# Side-chain swaps in a minibinder for a Knr4/Smi1-like protein

The starting design was a 74-residue minibinder that laid two helices and their connecting loop against its target, a Knr4/Smi1-like domain-containing protein from Lachnospiraceae.

Target sequence: MKLSLKTNAIKSFGKTVENDIKSLEKVLNIKFPNDYKDFLLKTNGGSIPNDNTNEIVLKNIEKIINIDILYGVNTDNSCFDIEYWTKKYIDDLFEKTVIIGDSLQNGFIVMICDGNNDGVYYYDDSYYFDESNDENNVYIISNNFTEFLDMIVKR

Starting binder: GLRRQIAETEARIAVLEAEKGELYPILGQFFRPQVYAGNPTEKSRADYLRLKDVAAMIRYAKQRLRRLQIALAS

Computed backbone of the complex, before any changes:
């Protein structure tokens, strides 16, 4: 209920089914958190309006990013698929990390699902910010997907 | 030499940053509130994929630049 109210502004990529999510988890060898799976079942990603409600402050470096796209499962276009981007960057990602979205001006939104560092992070894939380097190019956004959605989707 | 390689890498980053700067406004129009997530045109899809490729190229070029700068300083 709360999650569905939060996603009203998202222009969905269509529907997916639980078996497609399970197949993706197996392919990536990652177990997704339940709140993220619920989001995929209900919305399956989509585009987010750029109207200031999609801004997130990266508190550790006091910079702003815009969240423009959340990826989905088996969408009509692979450039919006979680699988496409996660596999393309597999050699650059930490273990058990899935690419879940994009900030067009900045970089990727990722989710770490390793049990120790679980959360939603900004991955500065072009070193857009001066603070980014080989040791530090991933910045915490939230401890879980629900908190992340609360930041970018009004009610 | 190292100084020439550094200058060449800096020039490459500048070209890539300029290309990224041209692509971003085009794609931003695509995601306006009245524009649907729907099916991107072949051109919009190509521009998006190019934007992400350029972003990765910038990172790799910046990594190379840092290695060259470290080598020069040693």
């Amino acid at each position: 209920m709360k999650l569905s109210l939060k996603t009203n502004a998202i222009k969905s990529f269509g529907k997916t089914v639980e078996n497609d999510i399970k197949s993706l988890e197996k392919v990536l060898n990652i177990k997704f958190p339940n709140d993220y799976k619920d989001f995929l079942l209900k919305t399956n990603g989509g585009s987010i309006p750029n109207d200031n409600t999609n801004e997130i402050v990266l508190k550790n470096i006091e910079k702003i990013i815009n969240i423009d796209i959340l990826y989905g499962v088996n969408t009509d276009n692979s450039c919006f698929d979680i699988e496409y981007w996660t596999k393309k960057y597999i050699d650059d990602l930490f273990e058990k990390t899935v690419i879940i979205g994009d900030s067009l001006q900045n970089g990727f939104i990722v989710m770490i699902c390793d049990g120790n560092n679980d959360g939603v992070y900004y991955y500065d894939d072009s070193y857009y910010f001066d603070e980014s380097n080989d040791e530090n190019n991933v910045y915490i956004i939230s401890n879980n997907f629900t908190e992340f959605l609360d930041m970018i989707v009004k009610r | 030499g190292l100084r020439r390689q550094i200058a060449e890498t800096e020039a490459r980053i500048a070209v890539l940053e300029a290309e990224k700067g041209e692509l971003y406004p085009i794609l931003g129009q695509f995601f306006r509130p009245q524009v649907y997530a729907g099916n991107p045109t072949e051109k919009s899809r190509a521009d998006y994929l190019r934007l992400k490729d350029v972003a990765a190229m910038i990172r790799y070029a910046k990594q190379r630049l840092r290695r060259l700068q470290i080598a020069l300083a040693s």

The binder's first helix set Phe31 against the target's Ile69, Phe80 and Leu104. From its second helix, Tyr48 and Lys52 met target Trp85 and Asp102, while Arg59 reached target Asp92 and the loop from Asp125 to Tyr127.

All structures and binding changes described here are computational predictions, not laboratory observations. Each step was made on the current lead, the best design up to that point, and compared with it.

## Step 1: Leu51Tyr

Leu51Tyr was predicted to improve binding greatly and became the current lead. On the second helix, leucine had rested against target Leu104. Tyrosine kept that contact and added a hydrogen bond to the same residue's backbone, which plausibly explains the gain. Elsewhere, binder Arg66 gained a salt bridge to target Asp134, and binder Lys20 lost its hydrogen bond to target Ser126.

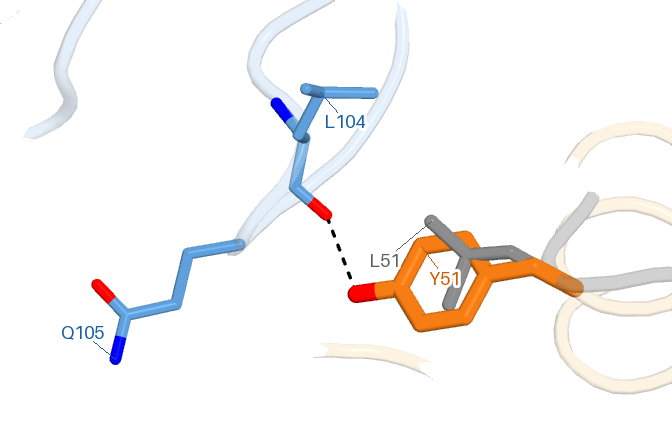
Leu51Tyr beside target Leu104 and Gln105, with the old side chain gray, the new one orange and target residues blue. In every panel, a dashed line is a polar contact in that particular model; the description keeps to bonds found in a majority of the models.

## Step 2: Gly28Met

Predicted binding hardly moved with Gly28Met, so the swap was dropped. This first-helix glycine had no steady partner, whereas methionine reached target Asn50 and Leu104. Binder Phe30 lost touch with target Phe80, perhaps offsetting the new packing.

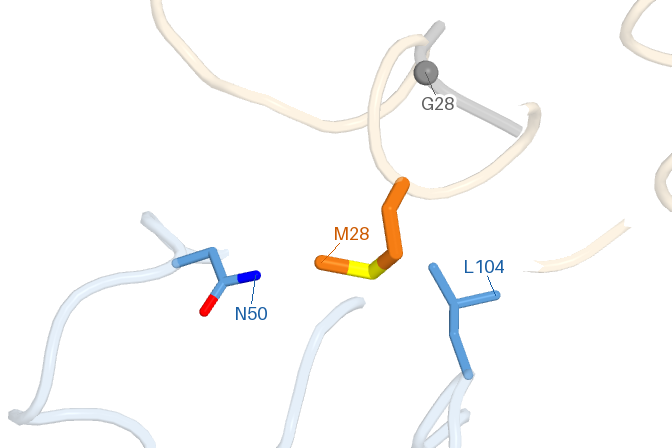
Gly28Met with target Asn50 and Leu104.

## Step 3: Arg45Ile + Leu49Phe + Gln63Ser

Together, Arg45Ile + Leu49Phe + Gln63Ser were predicted to improve binding, and all three second-helix swaps were carried forward. Ile45 traded arginine's hydrogen bonds to target Asn77 and Ser78 for packing against Asn77 and Cys79. Phe49 kept leucine's contacts with target Tyr84 and Trp85 and also reached Cys79. Ser63 hydrogen-bonded to target Asp134, where glutamine had bonded to Tyr127. More nonpolar cover around Cys79 may have helped, but no single swap can take the credit.

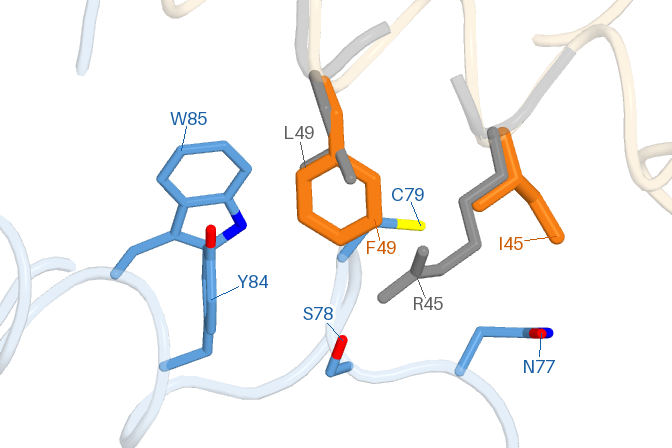
Leu49Phe and Arg45Ile with target Asn77, Ser78, Cys79, Tyr84 and Trp85.

## Step 4: Arg66Gln

Arg66Gln left predicted binding about the same and was not kept. Late in the second helix, arginine had touched target Asn133 and formed a salt bridge with Glu135. Glutamine hydrogen-bonded to Glu135 instead, suggesting that a neutral polar partner suffices there.

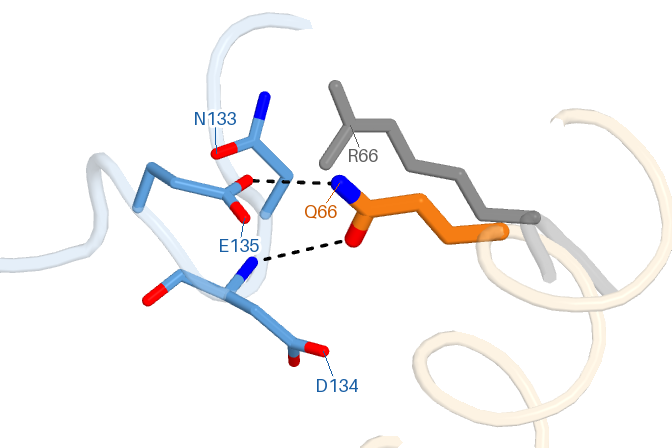
Arg66Gln near target Asn133, Asp134 and Glu135.

## Step 5: Arg32Gln

With Arg32Gln, modelled binding stayed level and the current lead stood. The first-helix arginine had lain against target Asn50, Asp68 and Leu104, pairing its charge with Asp68. Glutamine engaged only Asn50, including a hydrogen bond to its backbone. Either that bond compensated or the salt bridge was worth little.

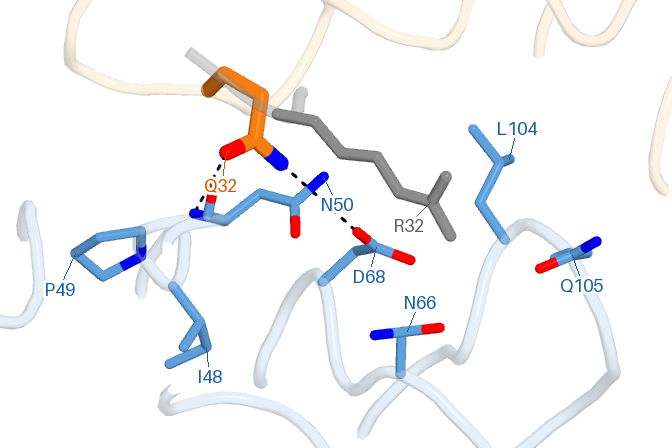
Arg32Gln amid target residues including Asn50, Asp68 and Leu104.

## Step 6: Arg59Ile

Arg59Ile was predicted to impair binding severely and was rejected. Arginine had formed a salt bridge with target Asp92, hydrogen-bonded to Tyr123 and the Asp125 backbone, and stretched along Asp125, Ser126 and Tyr127. Isoleucine retained only Ser126. The pose shifted, and binder Arg32, Lys52 and Asp53 lost salt bridges to target Asp68, Asp125 and Lys88, respectively. A short, branched hydrocarbon seems a poor match for this polar site.

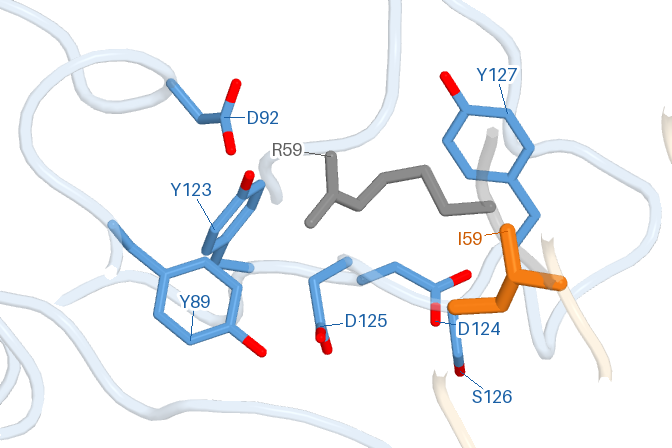
Arg59Ile with target Tyr89, Asp92 and the stretch from Tyr123 to Tyr127.

## Step 7: Ser63Glu

Ser63Glu made no real difference to predicted binding, and serine stayed. Serine had hydrogen-bonded to target Asp134. Glutamate bonded to that residue's backbone but brought like charges together, so attraction and repulsion may have balanced. Binder Arg66 also lost its salt bridge to target Glu135.

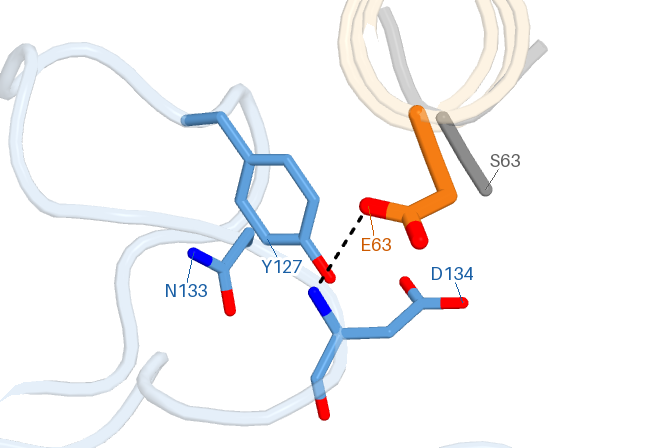
Ser63Glu beside target Tyr127, Asn133 and Asp134.

## Step 8: Ala55Tyr

The swap Ala55Tyr was predicted to impair binding and was discarded. This second-helix alanine had touched just target Ser126. Tyrosine also met Asn106, Gly107 and Asp125, and hydrogen-bonded to the target backbone at Leu104 and Gln105. The richer contacts do not explain the loss, though fitting a large ring between these loops may carry a cost.

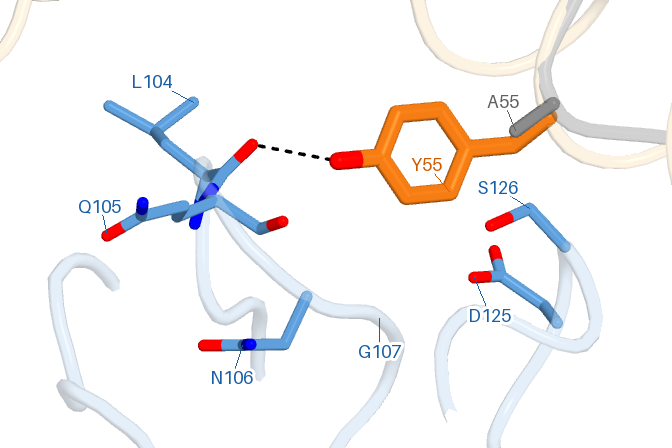
Ala55Tyr with target Leu104 through Gly107, Asp125 and Ser126.

## Step 9: Leu27Glu + Ala55Ile + Arg66Lys

Combining Leu27Glu + Ala55Ile + Arg66Lys was predicted to impair binding, so none was kept. Glu27 gave up leucine's faint contact with target Leu104, and Lys66 lost arginine's hold on target Asn133 and Glu135. Ile55 reached beyond target Ser126 to Asn106 and Asp125, while binder Phe31 came away from target Ile69 and Phe80. Bulk at position 55 was again a suspect, but its effect was not isolated.

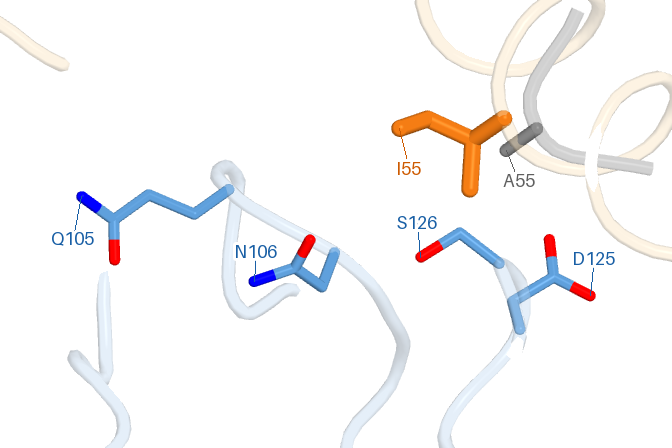
Ala55Ile with target Gln105, Asn106, Asp125 and Ser126.

## Step 10: Tyr36Phe

Binding was predicted to hold steady with Tyr36Phe, and tyrosine remained. On the first helix, it had only grazed target Lys11, and phenylalanine found no stable partner. The hydroxyl apparently contributed little.

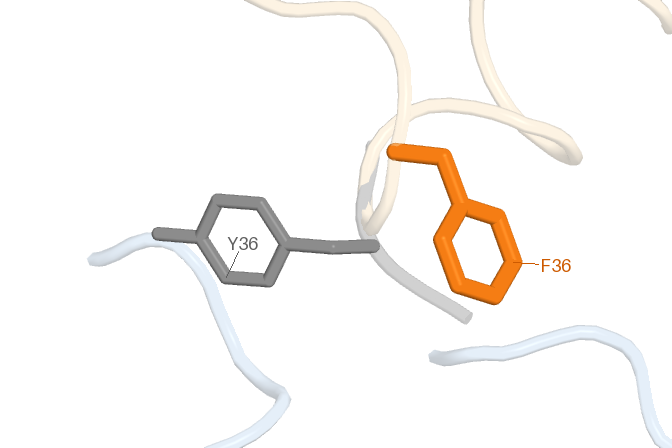
Tyr36Phe, with the old binder overlaid on the new pose and no target residue near enough to draw.

## Step 11: Arg32Met

Arg32Met was predicted to improve binding and joined the current lead. Methionine gave up the contact with target Asn50 and the salt bridge to Asp68, but still lay against Asp68 and Leu104 and newly reached Ile69. Binder Leu27 also settled against target Leu104, and binder Val35 against target Phe13 and Phe80. Since glutamine had removed the charge without benefit, the gain probably came from a flexible, nonpolar chain fitting this hydrophobic patch.

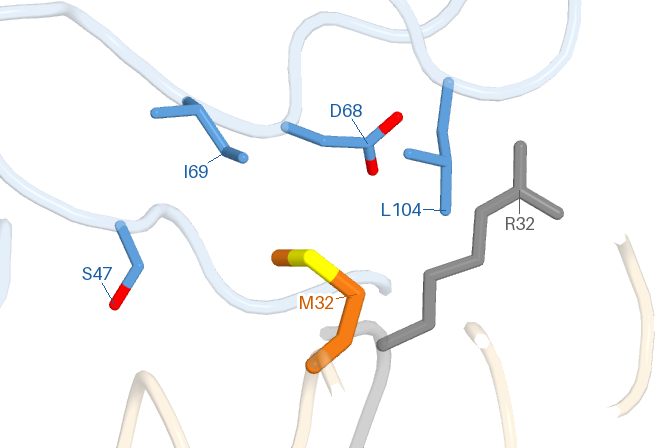
Arg32Met with target Ser47, Asp68, Ile69 and Leu104, the old binder overlaid on the new pose.

## Step 12: Phe49Arg

Phe49Arg was about neutral for predicted binding and was set aside. The ring had covered target Cys79, Tyr84 and Trp85. Arginine stayed against Cys79 and hydrogen-bonded to target Asn77, Ser78 and Tyr84, so polar contacts seemingly replaced the lost packing.

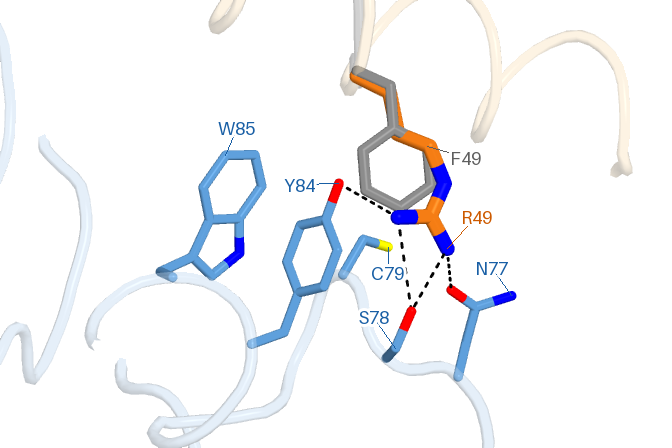
Phe49Arg with target Asn77, Ser78, Cys79, Tyr84 and Trp85.

## Step 13: Phe49Glu

The opposite charge, Phe49Glu, also left predicted binding much as it was, and phenylalanine stayed. Glutamate lost target Trp85 but touched Cys79 and Tyr84, hydrogen-bonding to the latter. Tolerance of either charge suggests a forgiving, partly exposed site.

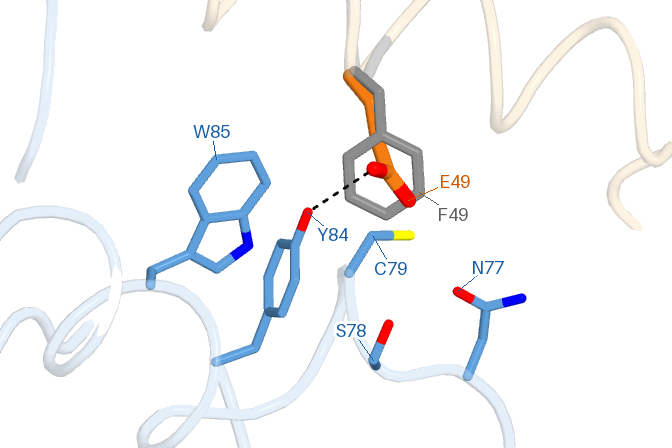
Phe49Glu facing target Asn77 through Cys79, Tyr84 and Trp85.

## Step 14: Tyr24Phe + Phe49Leu + Tyr60Lys

No clear binding change was predicted for Tyr24Phe + Phe49Leu + Tyr60Lys, so the current lead held. Phe24 preserved tyrosine's contacts with target Leu104 and Gln105. Leu49 kept target Tyr84 and Trp85 but lost Cys79, and Lys60 abandoned tyrosine's hydrogen bond and packing with target Asp92. Unless the swaps offset one another, those lost contacts mattered little.

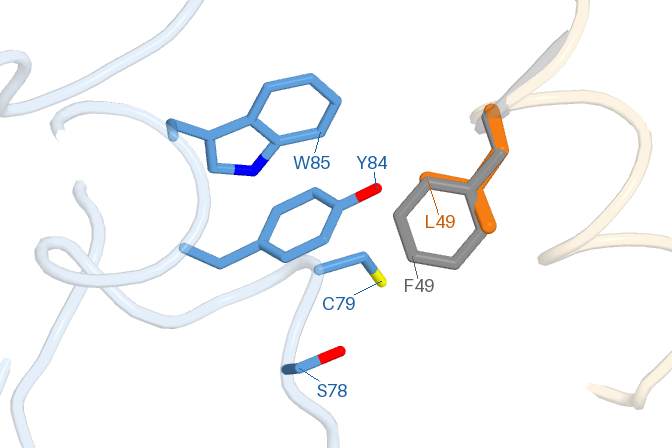
Phe49Leu with target Ser78, Cys79, Tyr84 and Trp85.

## Step 15: Lys20His + Tyr36Asn + Ala55Gly

Lys20His + Tyr36Asn + Ala55Gly roughly matched the current lead in predicted binding and went no further. Binder positions 20 and 55 only skimmed the target before and after. Tyr36 had by now come to rest on target Lys11, Ser47 and Pro49; asparagine kept Pro49 and hydrogen-bonded to Ser47, perhaps an even trade. Binder Ile58 lost contact with target Ser126.

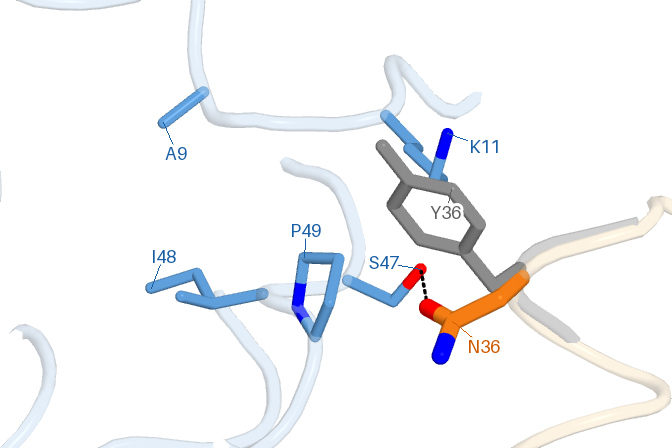
Tyr36Asn near target Ala9, Lys11, Ser47, Ile48 and Pro49.

## Step 16: Arg59Gln

Predicted binding was essentially unchanged by Arg59Gln, and arginine was retained. Glutamine lost the salt bridge to target Asp92 and the bond to the Asp125 backbone. It still ran along target Asp125, Ser126 and Tyr127, however, and hydrogen-bonded to Tyr123. Set beside isoleucine's result on the earlier lead, this suggests that reach and hydrogen bonding matter more here than charge.

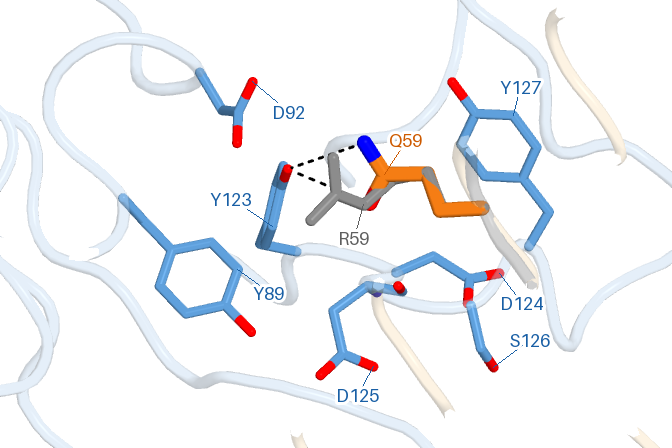
Arg59Gln with target Tyr89, Asp92 and Tyr123 through Tyr127.

## Step 17: Phe31Met + Tyr36Ser + Lys52Gln

For Phe31Met + Tyr36Ser + Lys52Gln, computed binding was about level, and the swaps were not adopted. Met31 only brushed target Ile69 and Phe80, where the ring had packed, and Ser36 made similarly light contact with target Lys11 and Ser47. Gln52 lost lysine's salt bridges to target Asp102 and Asp125. It stayed against Trp85 and Phe108 and hydrogen-bonded to Asp102, which may have preserved much of lysine's role.

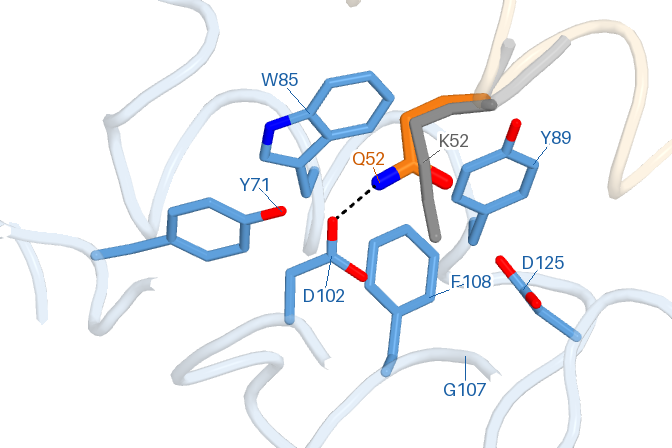
Lys52Gln among target residues including Trp85, Asp102, Phe108 and Asp125.

## Step 18: Ile45Phe + Tyr48Phe + Lys52Phe

Ile45Phe + Tyr48Phe + Lys52Phe was predicted to impair binding sharply and was rejected. Phe45 kept target Asn77 but lost Cys79. Phe48 lost tyrosine's hydrogen bonds to target Tyr71 and Asp102, holding only Cys79 and Trp85. Phe52 stayed against target Trp85 and Phe108 without lysine's salt bridges, and binder Met32 lost its contacts too. Leaving target Asp102 without these polar partners is a likely cause, though the swaps were not tested separately.

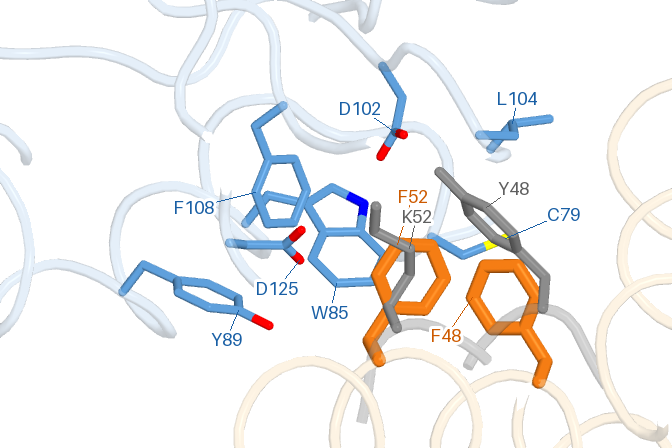
Lys52Phe and Tyr48Phe with target residues including Cys79, Trp85, Asp102, Phe108 and Asp125.

## The final design

The best design overall came from step 11 and carried Arg32Met + Arg45Ile + Leu49Phe + Leu51Tyr + Gln63Ser. It was predicted to bind far better than the start, with a confidently modelled interface.

Final binder: GLRRQIAETEARIAVLEAEKGELYPILGQFFMPQVYAGNPTEKSIADYFRYKDVAAMIRYAKSRLRRLQIALAS

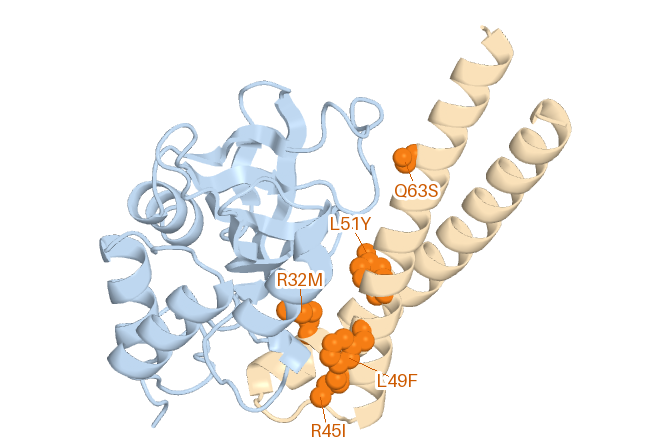
The final complex, with the target pale blue, the binder pale orange and side chains that differ from the start as orange spheres.

## What this target wants

The predictions favor tyrosine at binder position 51, where it can both cover target Leu104 and bond to its backbone, and methionine at 32, against target Ile69 and Leu104. These were the gains traced to single swaps. Ile45, Phe49 and Ser63 were favored as a group, although position 49 accepted either charge and position 36 also tolerated varied side chains.

Binder positions 48, 52 and 59 appear to carry the polar core. The models favor keeping Tyr48, a hydrogen-bond donor such as lysine or glutamine at 52 for target Asp102, and a long polar side chain such as arginine or glutamine at 59.

They argue against isoleucine at 59, against placing phenylalanine at 45, 48 and 52 together, and against bulk at 55, where alanine or glycine seems to fit. Several salt bridges proved dispensable, and extra contacts alone did not guarantee better predicted binding.